Tuning a nanobody against a Corynebacterium YbjN domain-containing protein

The starting design is a nanobody (VHH) that sits against the strands and neighboring loops of a YbjN domain-containing protein from Corynebacterium. All structures and binding outcomes here come from computer prediction, and none has been measured in the lab.

Target sequence: MPELNAVTYARVKDALASVDVELEDIDFPDVGHARLNNIDTFIAVLDNQSVIVRAEYPLESLEGPWFAACNHFNARLHGVKAVVATSGDTHGLRTESEFPVSAYMSDAQLQESLEIRIDLVLAGMKALQDLGKK

Starting nanobody: QVQLQESGGGLVQPGGSLRLSCAASGTYGGLVAMGWYRQAPGKERELVASIFMEVYTNYAESVEGRFTISRDNVKNTLYLQMNSLKPEDTAMYYCRDLVSKSWGQGTQVTVSS

Predicted starting complex, target first:
Amino acid sequence: MPELNAVTYARVKDALASVDVELEDIDFPDVGHARLNNIDTFIAVLDNQSVIVRAEYPLESLEGPWFAACNHFNARLHGVKAVVATSGDTHGLRTESEFPVSAYMSDAQLQESLEIRIDLVLAGMKALQDLGKK
Amino acid sequence: QVQLQESGGGLVQPGGSLRLSCAASGTYGGLVAMGWYRQAPGKERELVASIFMEVYTNYAESVEGRFTISRDNVKNTLYLQMNSLKPEDTAMYYCRDLVSKSWGQGTQVTVSS
């Protein structure tokens, strides 16, 4: 039987390192950053409850159909969300996925969950960019 | 390129309060995780507080309960509210974008009688 263990940030880093994704620690507990396909990607372990995978990509302006693109995205895709995010005069696209870990996981389950969520978040960001160009 | 400008430092007596501000400008994507650091003379720069996803906060043990980090997304400004200041809080305080690794120029806080 595969052994189920608590999901820790260290296990997340090890799982991602095995597929050549190196998380850089930031000065905040249990959060890592990587730049994947030129997209800033964050992975956070929130207590023993969930893992969040988030990507952010800057927009030069809000001119364009970005809100409609996000709504179209959210209406059709499962397991990932997309939003236009704003901070002061700056704007960006954000895709995010989350999975629960309170029931513990084997190494294989953790690996698969991380790969699926990263793929969803990054492919989702690419699809969103393409939709917004129309 | 994120640009950071601190303000609000000064001279205060022990037990006093200050509020530091860090105005951020530049490109989006550098503000997901931000922090306040400080450096006393002859010491290494140390993390004081950090904030992630606008709401998750983390504090150095030495300031927990006395300092509060917060962010105003409308003004694109990071704050550090410092209460019950002690002489050991004397340092140059720096704002940092934890993703781009950009630093502000610093603002001096001096706590003395």

Numbering runs sequentially along each chain and follows no antibody scheme. In CDR1, binder Y28 hydrogen bonds to target E56 and lies against target P58. In CDR2, binder F52, Y56 and N58 gather around target F28. Target D27 is held by framework residues Y37 and L47, S50 of CDR2, and R96 and L98 of CDR3, while framework N73 and N76 reach target S87 and G88. Each mutant is built on the current lead and compared with it. Edits always refer to the binder.

The first mutant combines N58Y and L98I, and predicted affinity rises. Binder Y58 in CDR2 meets target F28 and P29 as the asparagine did, but an aromatic ring plausibly covers these nonpolar side chains better. In CDR3, I98 keeps the contact with target D27 and adds target I26. Either edit could be responsible, and both carry forward in the current lead.

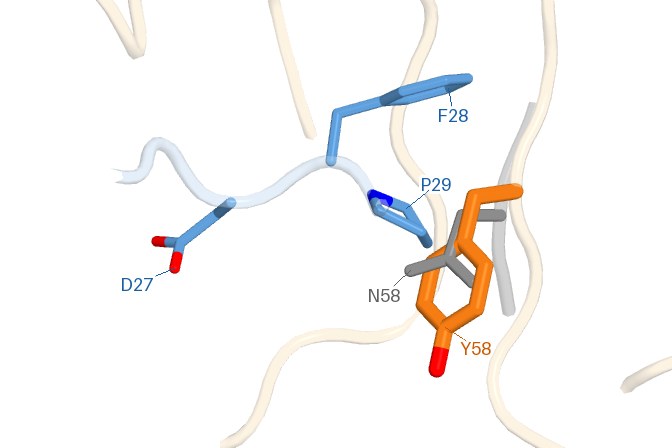
N58Y beside target D27, F28 and P29, with the old side chain gray, the new one orange and target residues blue. Dashes in these pictures mark polar contacts in a single prediction; the text counts only contacts that most of the models share.

S50M with V99I is predicted to diminish binding sharply. Binder S50 had donated a hydrogen bond to the backbone of target D27, and V99 had rested on target F42. The mutant cannot be placed reliably, so there are no new contacts to inspect. Methionine is longer than serine and lacks its hydroxyl, which makes it a suspect, though the pair cannot be separated here.

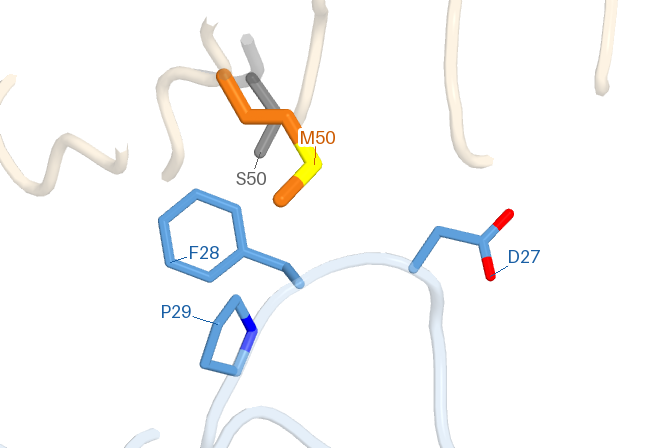
S50M near target D27, F28 and P29.

Pairing G26Y with S50N gives a mutant that ranks far lower. In CDR1, G26 only grazed target T90, and the tyrosine finds no stable partner. Binder N50 keeps the hydrogen bond to the target D27 backbone and reaches target F28, but binder L47 loses its contact with D27. The larger amide may be crowding a tight site.

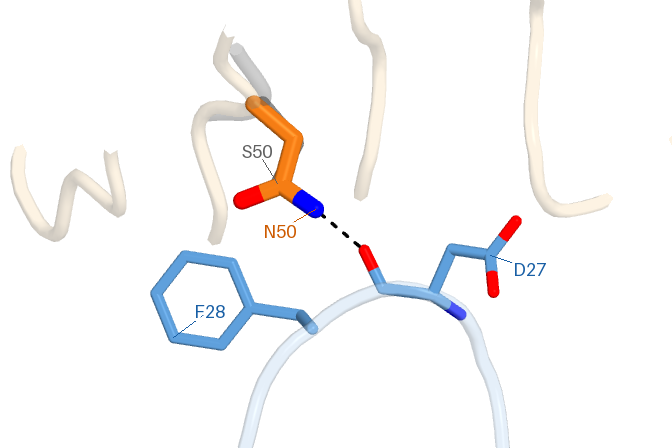
S50N with target D27 and F28.

With I51A and Y58G, both in CDR2, predicted affinity falls steeply. No dependable binding arrangement emerges. Glycine removes the ring that covered target F28 and P29, an obvious possible cost. Binder I51 had little contact with target F28, so any harm from alanine would more likely come through weaker support of the nanobody's own loop.

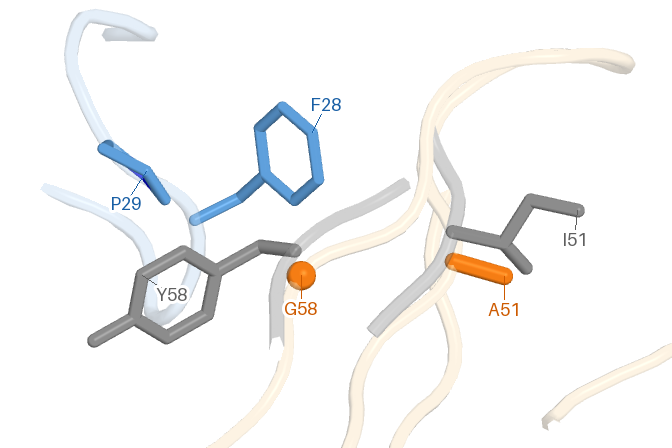
Y58G and I51A, shown with target F28 and P29.

L31K plus I51L ranks lower. Binder L31 in CDR1 lies along target A85, T86 and S87. Lysine keeps those contacts and hydrogen bonds to the T86 backbone, but it brings a positive charge close to target R94, and repulsion may outweigh the new bond. Binder L51 makes no lasting contact, and binder Y28 stops packing against target E56.

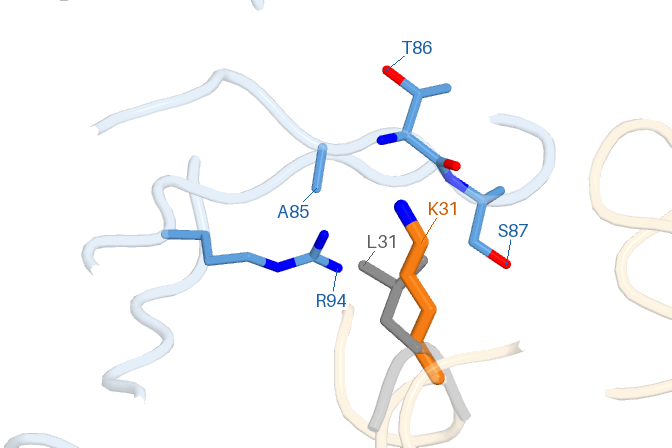
L31K among target A85, T86, S87 and R94.

E54I and K101V together are predicted to be very harmful. Each removes a salt bridge: binder E54 in CDR2 paired with target R94, and K101 in CDR3 with target E24. The mutant has no trustworthy placement on the target. Nonpolar side chains cannot complement those charges, which is a reasonable explanation, although it does not say which loss matters more.

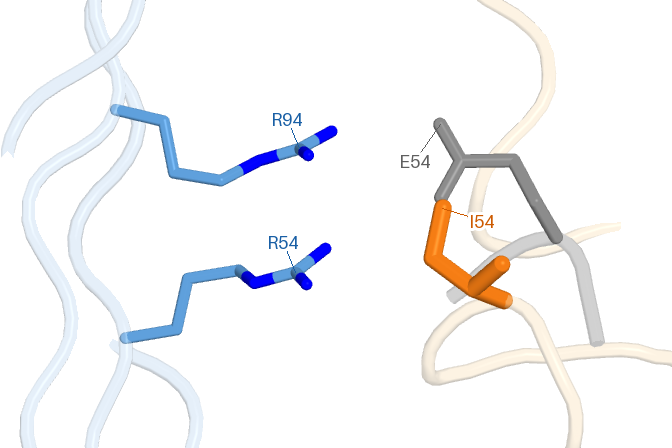
E54I near target R54 and R94, with the variant laid onto the earlier design's pose.

The next mutant carries T27S and S50N, and it ranks much lower. Binder position 27 in CDR1 just brushes target T90 with either side chain. N50 again bonds to the target D27 backbone and touches F28, and again binder L47 comes away from D27. Binder I98 also loses target I26. Seeing the same disturbance with a different partner edit suggests that asparagine fits poorly here even with the hydrogen bond intact.

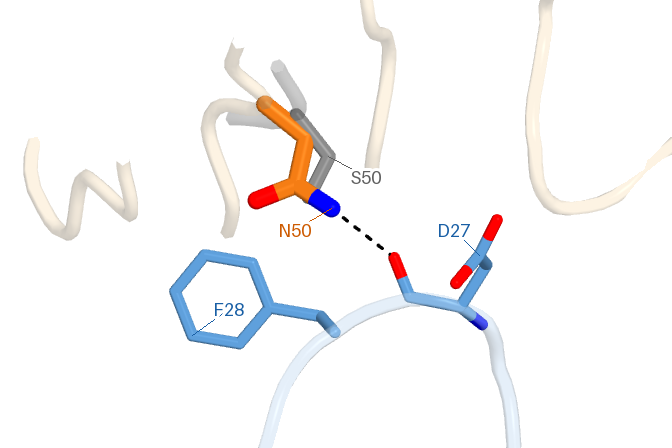
S50N alongside target D27 and F28.

G30L with V99I is predicted to boost binding. Binder G30 in CDR1 had no consistent contact, and leucine only skims target S87. I99 sits on target F42 as valine did, with one more carbon to offer the ring. Nearby, binder L31 gains a backbone hydrogen bond to target R94 and Y28 regains contact with target T90, so replacing a flexible glycine may help settle CDR1. The credit cannot be divided, and both edits join the current lead. Since V99I is tolerated here, S50M becomes the likelier cause of the earlier drop.

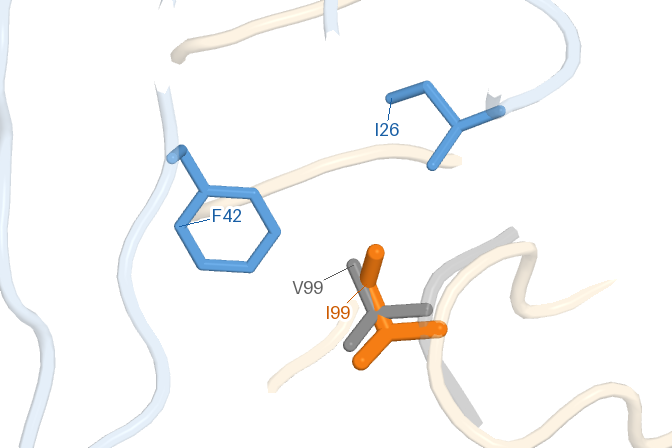
V99I next to target I26 and F42.

Combining L31Y and S50K makes predicted affinity fall a long way. Binder L31 had fitted against target A85, T86, S87 and T90, and S50 had bonded to the target D27 backbone. The mutant yields no reliable complex. Lysine might look attractive near an aspartate, but serine's partner was the backbone, and a long side chain may simply not fit. Tyrosine could likewise be too bulky for leucine's place.

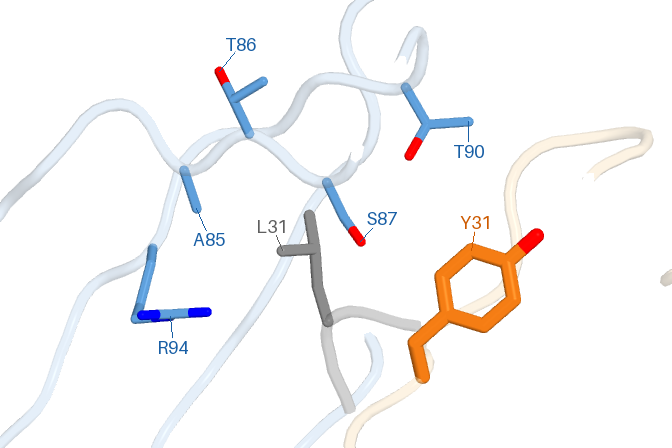
L31Y with target A85, T86, S87, T90 and R94.

Y28F and L31E, both in CDR1, are predicted to be harmful. Without its hydroxyl, binder residue 28 loses the hydrogen bond to target E56, and its packing shrinks to target P58 and H91. Binder E31 gives up leucine's broad contact and scarcely reaches target S87. Both changes appear to loosen the loop's hold on the target strands.

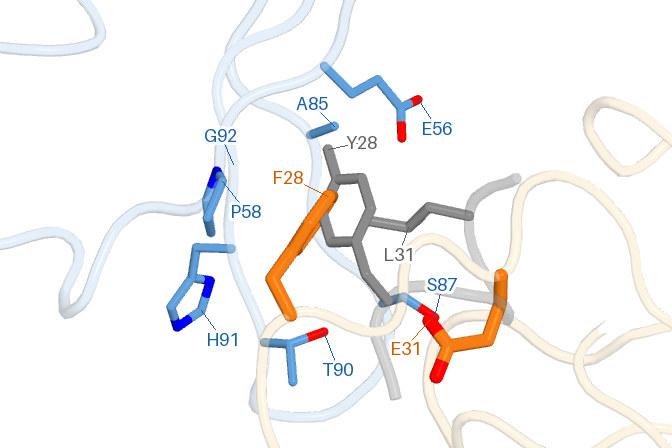
Y28F and L31E facing target residues including E56, P58, S87 and H91.

When L31E is paired with G29L, the mutant ranks far lower. Binder position 29 stays clear of the target before and after. This time E31 forms a salt bridge with target R94, but leucine's packing is gone, and binder Y28 shifts toward target A85, T86 and R94. Neither charge has paid off at position 31, which suggests that a nonpolar fit matters more there. Leucine at 29 may also restrict a bend that glycine allowed.

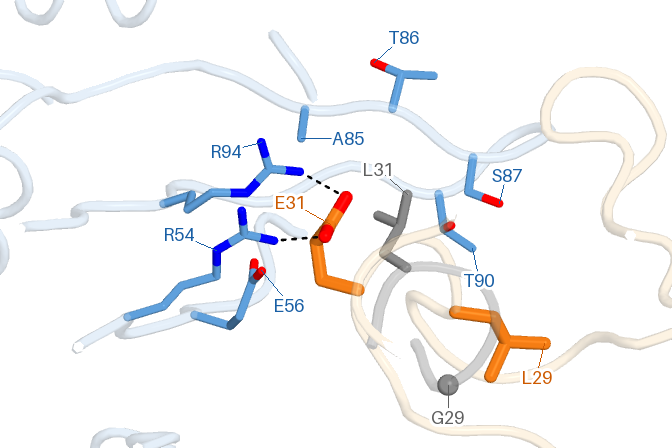
L31E and G29L with target residues including A85, T86, S87 and R94.

Predicted affinity also falls with Y28F and I98L. Binder F28 loses tyrosine's hydrogen bond and packing, leaving a faint touch on target T90. CDR1 rearranges, with binder L30 taking over target A85 and T86 from L31. Because L98 meets target D27 just as isoleucine did, the missing hydroxyl is the likelier cause, perhaps because it holds the ring in place.

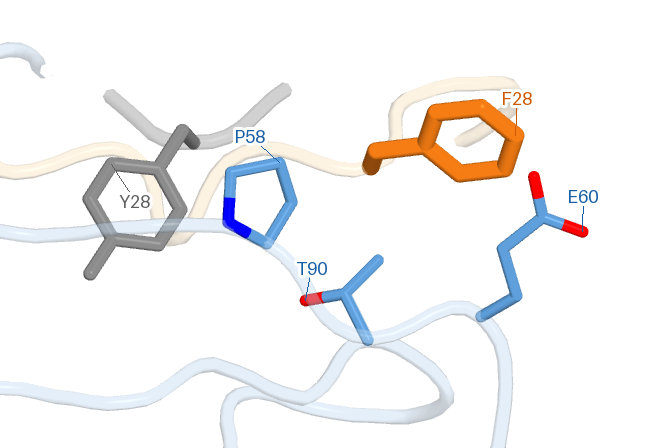
Y28F near target P58, E60 and T90, with the old binder laid onto the new pose.

M53F with Y58I is predicted to diminish binding greatly. In CDR2, F53 keeps methionine's contacts with target I52 and R54 and adds F42, while I58 still touches target F28 and P29. These local contacts do not explain the drop. Farther away, binder Y28 loses its bond to target E56 and its packing on P58, so the altered shapes may shift the whole nanobody.

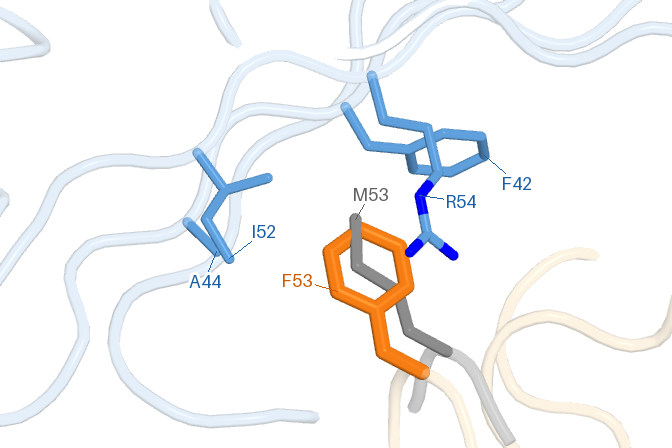
M53F against target F42, A44, I52 and R54.

The mutant with Y56G and R96G ranks higher. Binder Y56 in CDR2 had covered target F28 and L46, and glycine hardly touches F28. In CDR3, G96 gives up arginine's salt bridge to target D27. Elsewhere, binder M53 gains a backbone hydrogen bond to target R54, L31 reaches target H91, and Y28 loses its earlier bond to target E56 while gaining one to the Y57 backbone. Removing bulk may let the nanobody seat better, although neither edit is tested alone. Both pass into the current lead.

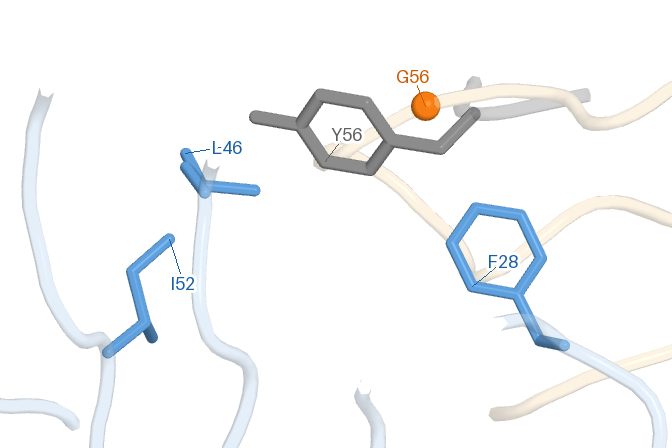
Y56G with target F28, L46 and I52.

L30F plus F52W is predicted to be harmful. Binder position 30 still only grazes target S87. In CDR2, F52 had nestled among target F28, V31, F42 and A44. Tryptophan keeps the others but loses F42, and binder V55 comes away from target I52. The larger ring may be a poorer match for this hydrophobic patch.

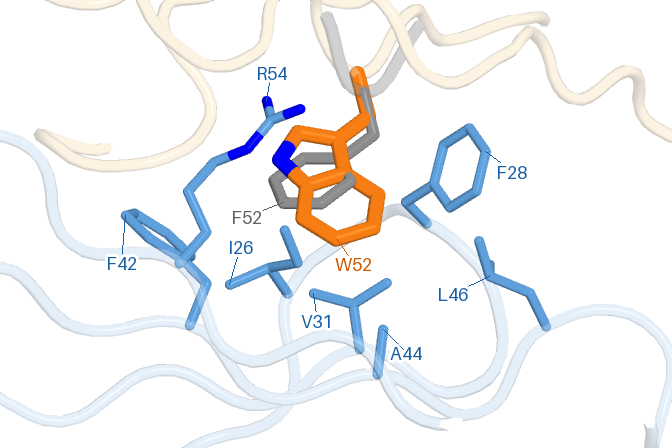
F52W among target residues including F28, V31, F42 and A44.

With V32Y and I98W, predicted affinity falls markedly. Binder Y32 in CDR1 meets target F42 and E56 as valine did, and W98 extends beyond target I26 and D27 to E24 and H33. However, binder Y28 loses its packing on target E56 and its bond to the Y57 backbone, and L31 leaves target A85. The big rings seem to gain surface at the cost of displacing CDR1.

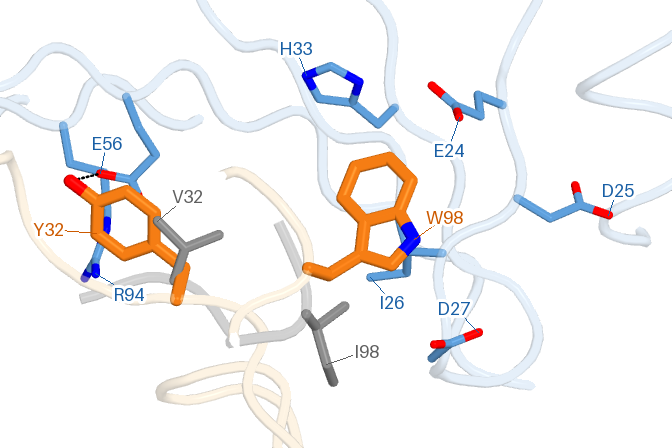
I98W and V32Y with target residues including E24, I26, D27, H33 and E56.

The best design overall carries G30L, Y56G, N58Y, R96G, L98I and V99I. It ranks far higher than the start, and its interface is predicted with confidence.

Final nanobody: QVQLQESGGGLVQPGGSLRLSCAASGTYGLLVAMGWYRQAPGKERELVASIFMEVGTYYAESVEGRFTISRDNVKNTLYLQMNSLKPEDTAMYYCGDIISKSWGQGTQVTVSS

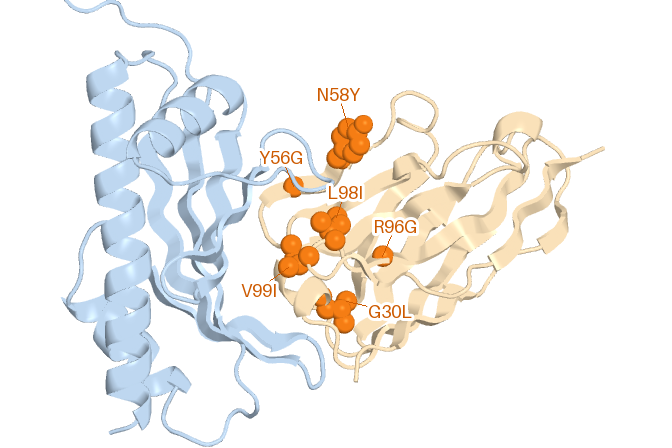
The whole final complex, with the target pale blue, the binder pale orange and side chains that differ from the start as orange spheres.

Allowing for the fact that every edit was tested in a pair, the predictions favor a binder with a well-seated CDR1. That means tyrosine at 28, hydrogen bonding to the backbone of target E56 and Y57, uncharged leucine at 31 along target A85 to S87, and compact valine at 32. The target's hydrophobic surface is best served by binder F52 among target F28, V31, F42 and A44, binder Y58 over target F28 and P29, and moderate aliphatic side chains at binder 98 and 99. Target D27 is best met by a small serine at binder 50, supported by Y37 and L47, while binder N73 and N76 hold target S87 and G88.

The predictions argue against enlarging binder position 50, putting a charge at 31, removing the hydroxyl at 28, or making E54 and K101 both nonpolar. They also disfavor the bigger rings tried at 32, 52, 53 and 98, whereas glycines at 56 and 96 do well together. On this target, added contacts appear worthwhile only when the main anchors stay in place.